# A nanobody against Cas2: reading the interface one side chain at a time

An asparagine on a helix of Cas2, a CRISPR-associated endoribonuclease from Thermodesulfobacteriota, meets both the framework and the CDR3 loop of our starting nanobody. Every structure and every effect on binding here comes from computation, with no experiment behind it.

Target: MSELWVITYDISNDKARREVADCLKNYGQRVQYSIFECHISRTELTRLRSEIVSRIEKDDSVRYYFVCKWCEQKIGRQGRGKLTADPDFFRL

Starting nanobody: QVQLQESGGGLVQPGGSLRLSCAASGDVSSIIRVGWYRQSPGKQRELVATISDDGSTYHVYSVKGRFTISRENAKNAWYLQMNSLKPEDTGVYYCHALFPFFSPSWGQGTQVTVSS

Structure prediction before any mutation:
Amino acid sequence: MSELWVITYDISNDKARREVADCLKNYGQRVQYSIFECHISRTELTRLRSEIVSRIEKDDSVRYYFVCKWCEQKIGRQGRGKLTADPDFFRL
Amino acid sequence: QVQLQESGGGLVQPGGSLRLSCAASGDVSSIIRVGWYRQSPGKQRELVATISDDGSTYHVYSVKGRFTISRENAKNAWYLQMNSLKPEDTGVYYCHALFPFFSPSWGQGTQVTVSS
Repeated sequence: MSELWVITYDISNDKARREVADCLKNYGQRVQYSIFECHISRTELTRLRSEIVSRIEKDDSVRYYFVCKWCEQKIGRQGRGKLTADPDFFRL
Repeated sequence: QVQLQESGGGLVQPGGSLRLSCAASGDVSSIIRVGWYRQSPGKQRELVATISDDGSTYHVYSVKGRFTISRENAKNAWYLQMNSLKPEDTGVYYCHALFPFFSPSWGQGTQVTVSS
């Protein structure tokens, strides 16, 4: 079953950050500079987590937010062209 | 390894339809997800649609309702039905296969051109 995961990261090293972003592009869409929306199964998420953990260091941060299907309909957006995290409904 | 071959691209007028095909050979049973990506002139390759091995599908907002990804298990083939085509759909469309333990495979791409 494929479900929405919002994945955010804070990675200092430029090469590692680029590699994590490239990895995430195989699973979903970039919606902000360090935020991806990925519609993936639990199996695909497990693979993704394994790939990311191999590319980050202990001071790096990656967060995986599950968004249930009906909650997904409540994601609010502001701004033209660039998607902002939802300041009115959800916080990433 | 898995080899992917796309077909079905071409020139079409706005409002028209195309069906892209992706045929896979090799160790097809190891695929956990197939996706279609496209690269428009001057832009980076972007996701269009995915289908997981459990049959779950996802379509990006810009194509939802117009494009449909599907799978034909008997032929080891995946399809992208593209309806109501627009000039902004112009680009090279790539088939993409994801695996549990090795790098994704990409096809060579098929050109889709939407113009009057």

Both chains are numbered sequentially, without an antibody numbering scheme, which makes that asparagine target N26. Replacements are always in the binder, and each mutant is built on and compared with the template, the best design so far.

## The three loops and the target's helices

Binder R33, in CDR1, forms a salt bridge with target E44 and hydrogen bonds to the backbone of Y27 and H39. L98, in CDR3, rests against target Y27. Is binding preserved with R33E and L98F?

Result: No, it is predicted to fall sharply, and no reliable pose emerges. A glutamate facing target E44 may be repelled, though the larger phenylalanine could also be responsible.

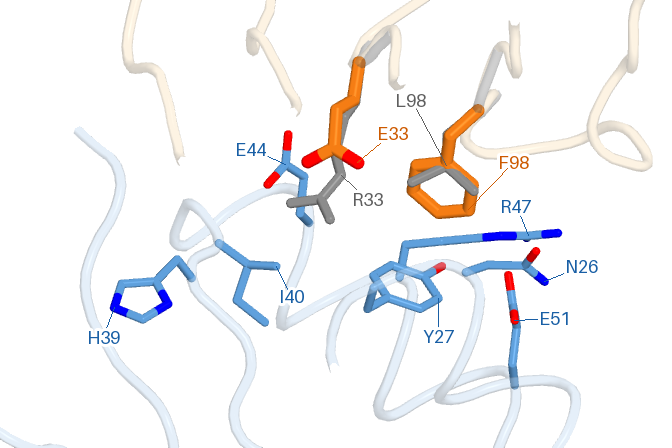
R33E and L98F laid onto the earlier pose near target Y27, H39 and E44, with old side chains gray, new ones orange and target residues blue. Only one of the repeated predictions is pictured each time, with dashes for its possible hydrogen bonds; some don't hold up in repeat predictions, and the text doesn't count them.

Do L98V and F101N bring about stronger binding? Both lie in CDR3, where L98 leans on target Y27 and F101 grazes R47.

Result: Yes, stronger binding is predicted, and this becomes the template. The pose shifts: V98 meets target N26, N101 has no lasting partner, and binder D53 gains a salt bridge to target R47. Smaller side chains may permit this reseating, even though binder Y37 loses its backbone partners.

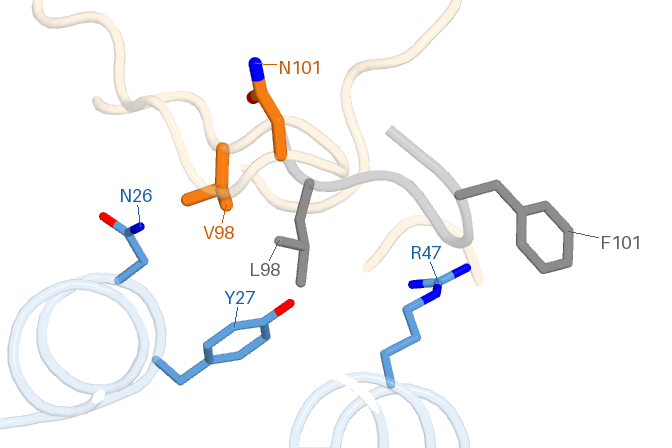
L98V and F101N near target N26, Y27 and R47.

In CDR2, S52 sits against target E44 and T57 brushes target S2. So if we introduce S52R and T57L, does binding go down?

Result: Yes, the prediction drops steeply, with no dependable pose. Arginine complements E44 in charge, but there may be no room for it; the leucine's share is unknown.

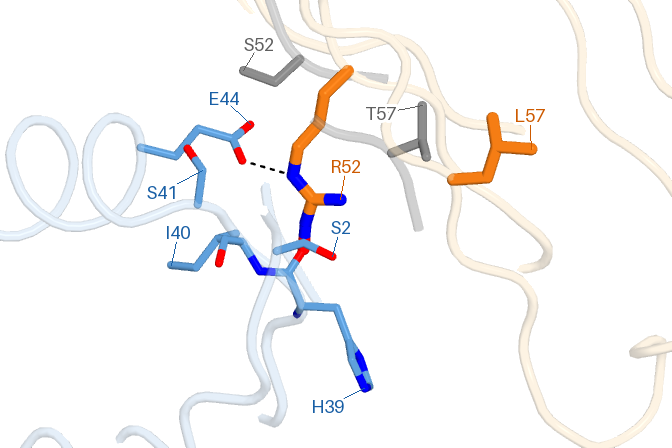
S52R and T57L near target S2, S41 and E44.

Is this binder improved by T50A and V98A? T50, in CDR2, only skims target H39, while V98 lies against target N26.

Result: It appears so in the model, and both replacements enter the template. A50 makes no regular contact, and A98 stays on N26. Binder R33 loses two backbone hydrogen bonds, while H96 and R45 gain bonds to target K25 and Q29. Trimming either side chain may let the surfaces settle together.

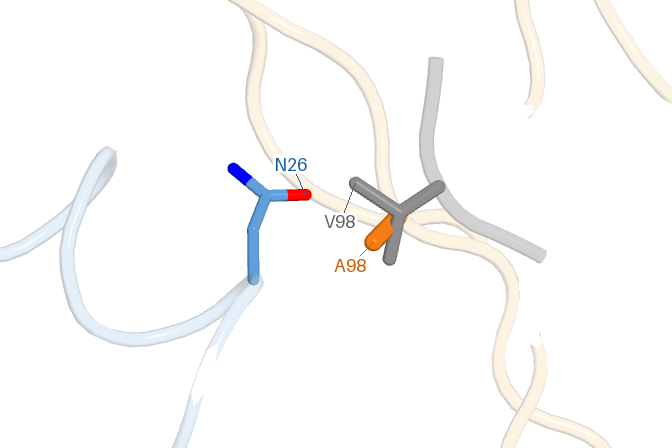
V98A beside target N26.

## CDR3 and its neighbours around target N26

D54, in CDR2, hydrogen bonds to target S41, and S103, in CDR3, lightly touches target D22 and N26. Do D54S and S103Q make this a weaker binder?

Result: Yes, weaker by prediction. Q103 gains a hydrogen bond to D22, but S54 lets go of the target and binder S52 loses its bond to target E44. The CDR2 losses may outweigh the gain.

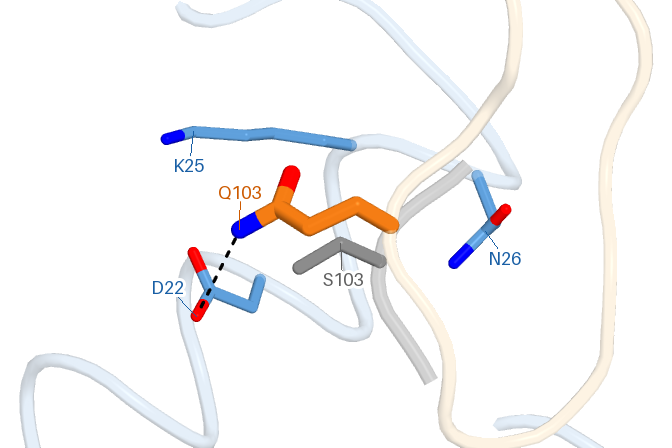
S103Q near target D22, K25 and N26.

F99 bonds to target N26 through its backbone. Is binding preserved in the F99D mutant?

Result: No, computed binding is reduced. That bond survives, but binder N101 loses the bonds it has by now formed to target E51 and R55, and F102 loses its bond to N26. A hydrophobic side chain here may help hold the loop in shape.

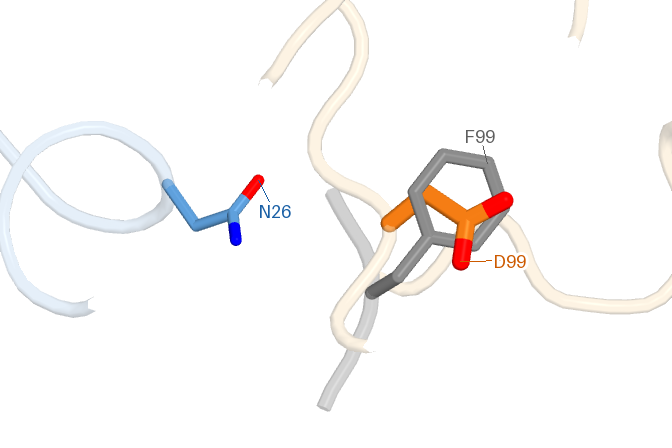
F99D beside target N26.

In CDR1, I32 lies against target Y27 and R47, while R33 holds target E44 and the H39 backbone. Do I32Q and R33N bring about stronger binding?

Result: No, modelled binding weakens. The nanobody adopts a different pose, with Q32 bonding to target R49 and N33 to T46 and S50. The original placement probably depends on the hydrophobic contact, the salt bridge, or both.

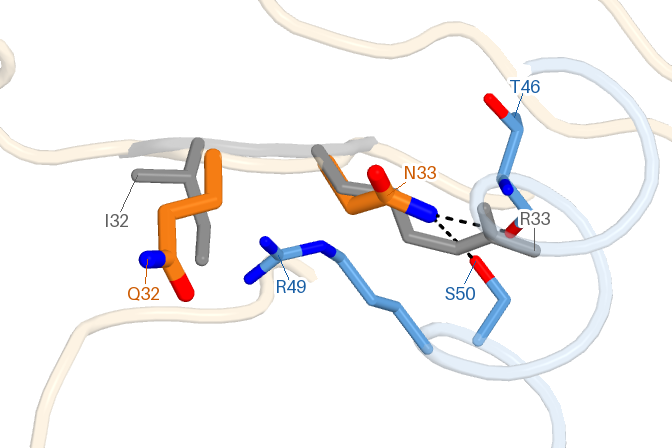
I32Q and R33N near target T46, R49 and S50, with the old binder laid onto the new pose.

So if we introduce I32M and A98I, where I32 covers target Y27 and R47 and A98 touches N26, does binding go down?

Result: Yes, the predicted drop is large. M32 trades target Y27 for E44, I98 reaches Y27, and the shifted pose loses binder D53's salt bridge. Added bulk at 98 may undo the earlier reseating, though methionine could contribute.

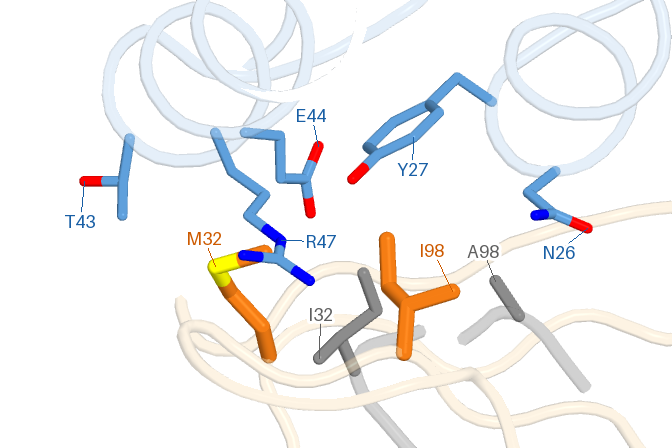
I32M and A98I near target N26, Y27, E44 and R47.

A98 contacts target N26 with its methyl group, and F99 with its backbone. Is this binder improved by A98G and F99V?

Result: It appears not; the prediction hardly changes, so the template stays. G98 only grazes N26 and V99 keeps the backbone bond. Position 99 apparently needs no aromatic ring, at least beside glycine.

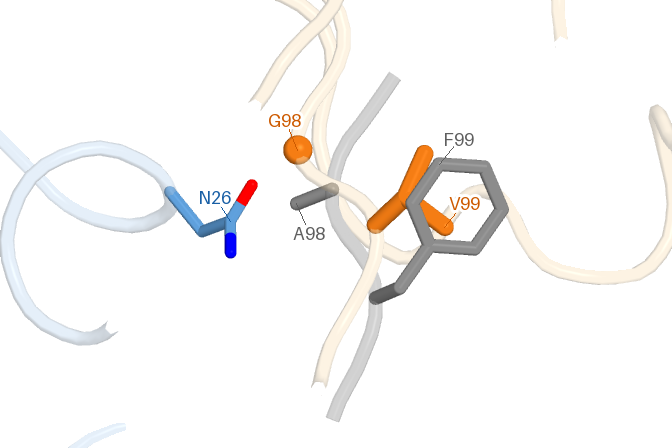
A98G and F99V beside target N26.

Further along CDR3, the F102 backbone bonds to target N26, and P104 rests on target K25 and N26. Do F102V and P104L make this a weaker binder?

Result: Yes, much weaker in the model. V102 lies against target D22, C23 and R55, L104 keeps only N26, and binder H96 and N101 lose hydrogen bonds. Proline's rigidity may organize the loop, but this pair cannot separate the two effects.

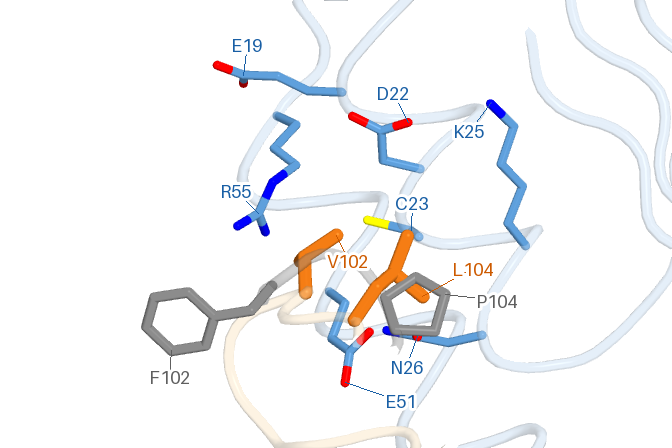
F102V and P104L near target D22, C23, K25, N26 and R55.

## The CDR2 turn and the CDR3 tip

S56, in CDR2, makes glancing contact with target M1, S41 and E44. Is binding preserved in the S56G mutant?

Result: No, it is expected to be reduced. G56 has no persistent contact, and binder S52 loses its bond to E44. Glycine may make the turn too flexible.

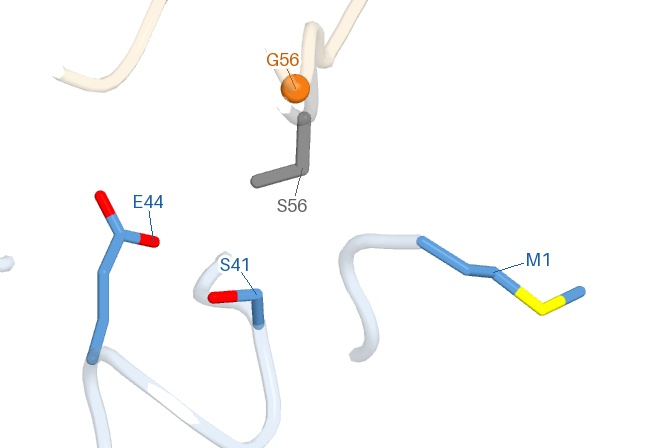
S56G near target M1, S41 and E44.

D53 forms a salt bridge with target R47, and A98 sits against target N26. Do D53W and A98H bring about stronger binding?

Result: No, predicted binding weakens greatly, and no convincing pose is found. Removing a charge pair or crowding N26 could each account for it.

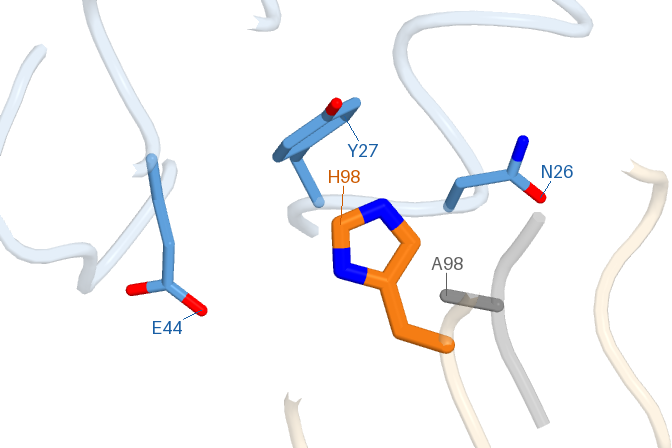
A98H near target N26, Y27 and E44.

F102 holds target N26 through its backbone. So if we introduce F102E, does binding go down?

Result: No, the prediction holds about steady, and we keep the template. The backbone bond remains and binder N101 settles against target E51. The ring at 102 seems dispensable.

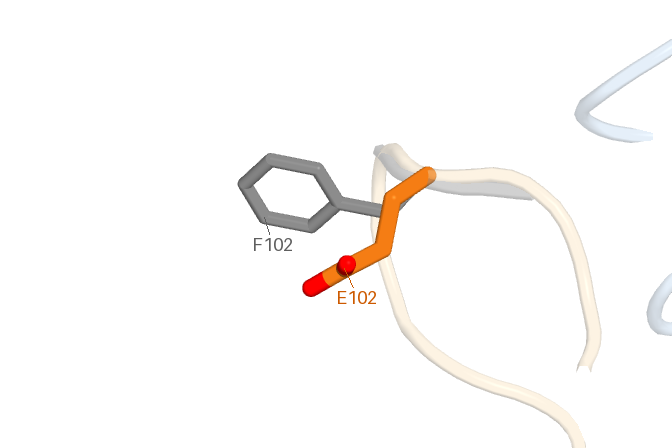
F102E, with no target residue close enough to be drawn.

D54 hydrogen bonds to target S41. Is this binder improved by D54E?

Result: It appears not; computed binding is about the same, and the template stands. E54 keeps the S41 bond and touches target T43, but approaches the like charge of E44. Binder S52 loses its E44 bond here too, so that loss alone need not be costly.

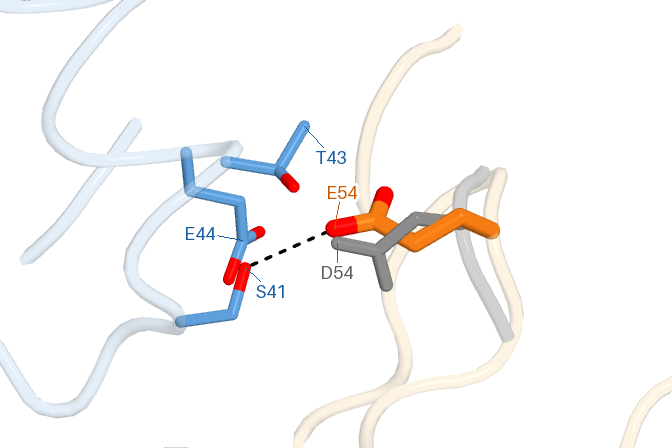
D54E near target S41, T43 and E44.

S52 hydrogen bonds to target E44, and the F99 backbone to target N26. Do S52I and F99W make this a weaker binder?

Result: Yes, far weaker by prediction, without a trustworthy pose. As with arginine, a larger residue at 52 may not fit, although tryptophan could also disturb CDR3.

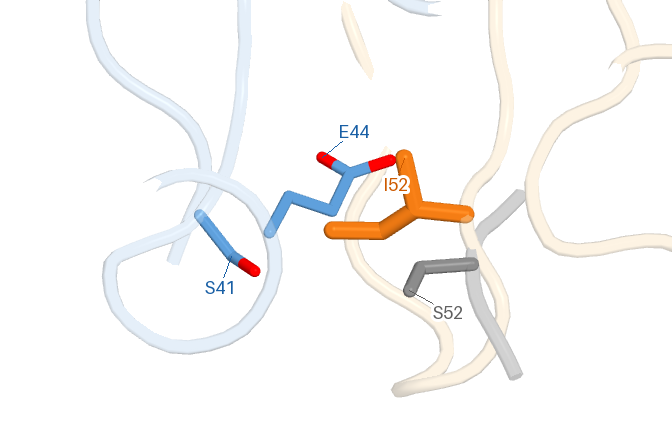
S52I near target S41 and E44.

D53 pairs with target R47. Is binding preserved in the D53E mutant?

Result: No, modelled binding is reduced. The salt bridge persists, but binder D54 loses target S41. The extra methylene probably displaces the turn, so length matters along with charge.

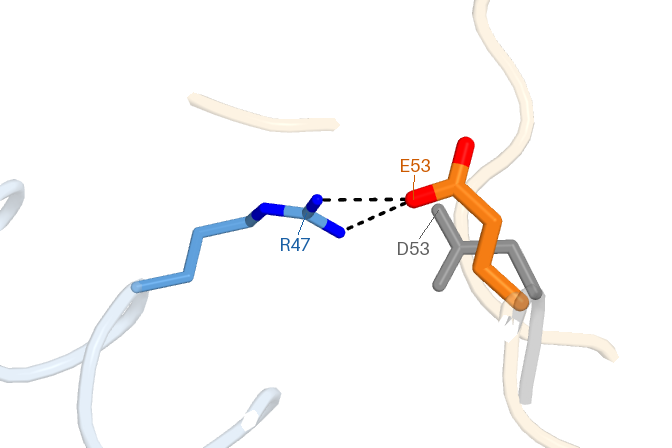
D53E beside target R47.

Does D54T, at the residue bonded to target S41, bring about stronger binding?

Result: No, predicted binding weakens. T54 falls out of steady contact, and binder S52 again loses its E44 bond. Aspartate and glutamate reach S41 while serine and threonine do not, suggesting that this position needs a carboxylate.

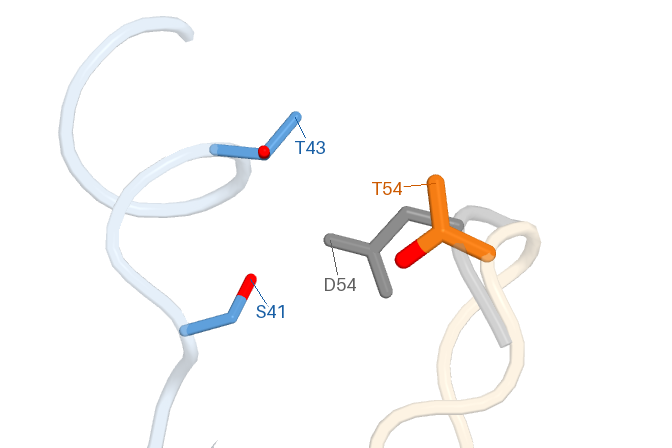
D54T near target S41 and T43.

So if we introduce F102V alone, where the backbone bonds to target N26, does binding go down?

Result: No, the prediction goes up, and this becomes the template. The N26 bond stays, while binder N101 lies against target E51 and gains a backbone bond to R55. Valine may favor a better loop shape. The earlier loss with F102V and P104L now points to P104L, alone or in combination.

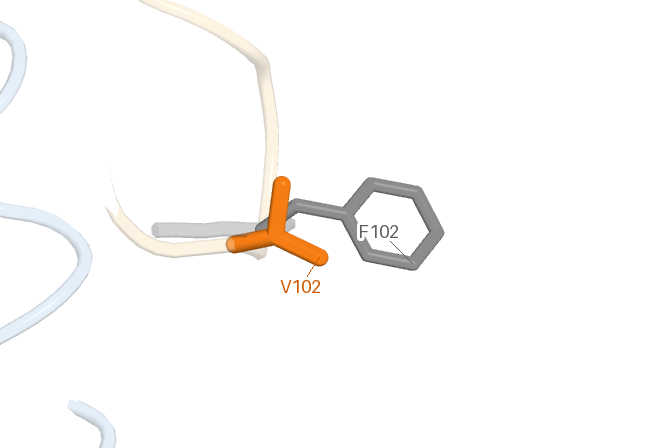
F102V, with no target residue near enough to be shown.

A98 touches target N26, and P100 just brushes target E51. Is this binder improved by A98H and P100H?

Result: It appears not; predicted binding worsens severely, and no pose is reliable. Histidine may crowd N26, and losing proline may loosen CDR3.

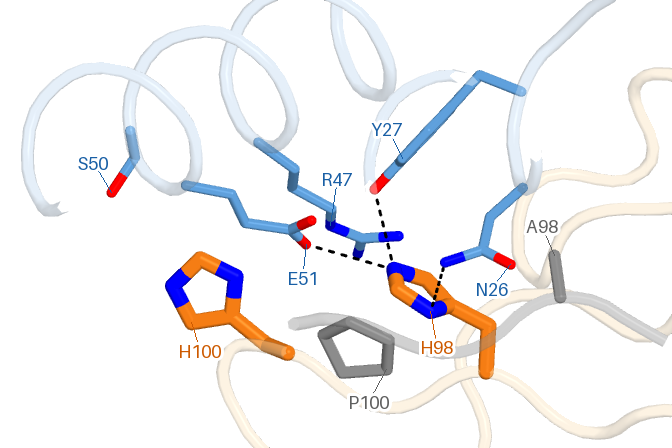
A98H and P100H near target N26, Y27, R47 and E51.

## The whole interface

The best design carries T50A, L98A, F101N and F102V. It is predicted to bind far better than the starting nanobody, with moderate confidence in the modelled interface.

Final nanobody: QVQLQESGGGLVQPGGSLRLSCAASGDVSSIIRVGWYRQSPGKQRELVAAISDDGSTYHVYSVKGRFTISRENAKNAWYLQMNSLKPEDTGVYYCHAAFPNVSPSWGQGTQVTVSS

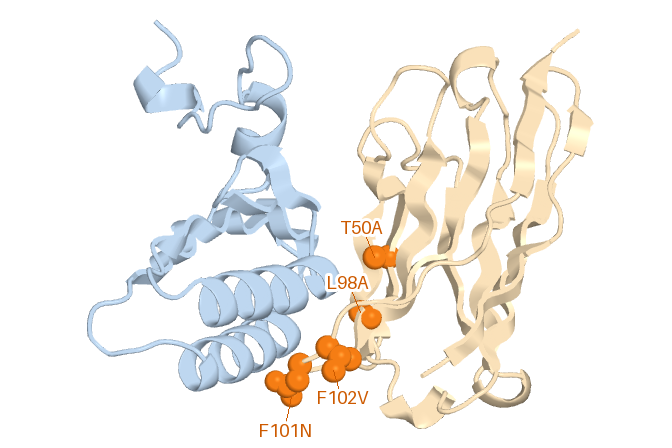
The final complex, with the target pale blue, the binder pale orange and side chains that differ from the start as orange spheres.

What does this target want from a binder? Around target N26, the predictions favor a compact CDR3 that bonds through the backbone of 99 and 102, with a small residue at 98, a hydrophobic one at 99, valine at 102 and proline at 104. Binder N101 extends this contact to target E51 and R55, and H96 holds the target K25 backbone.

On the neighbouring patch, they favor complementary charges: binder R33 against target E44, and a short aspartate at 53 against target R47. Binder I32 covers target Y27 and R47, an acid at 54 reaches target S41, and serines suit 52 and 56.

The predictions argue against aspartate at 99, glutamate at 53, threonine at 54 and glycine at 56. Enlarging 52, enlarging 98 beyond valine and replacing R33 also look unfavorable, though those changes are seen only in pairs.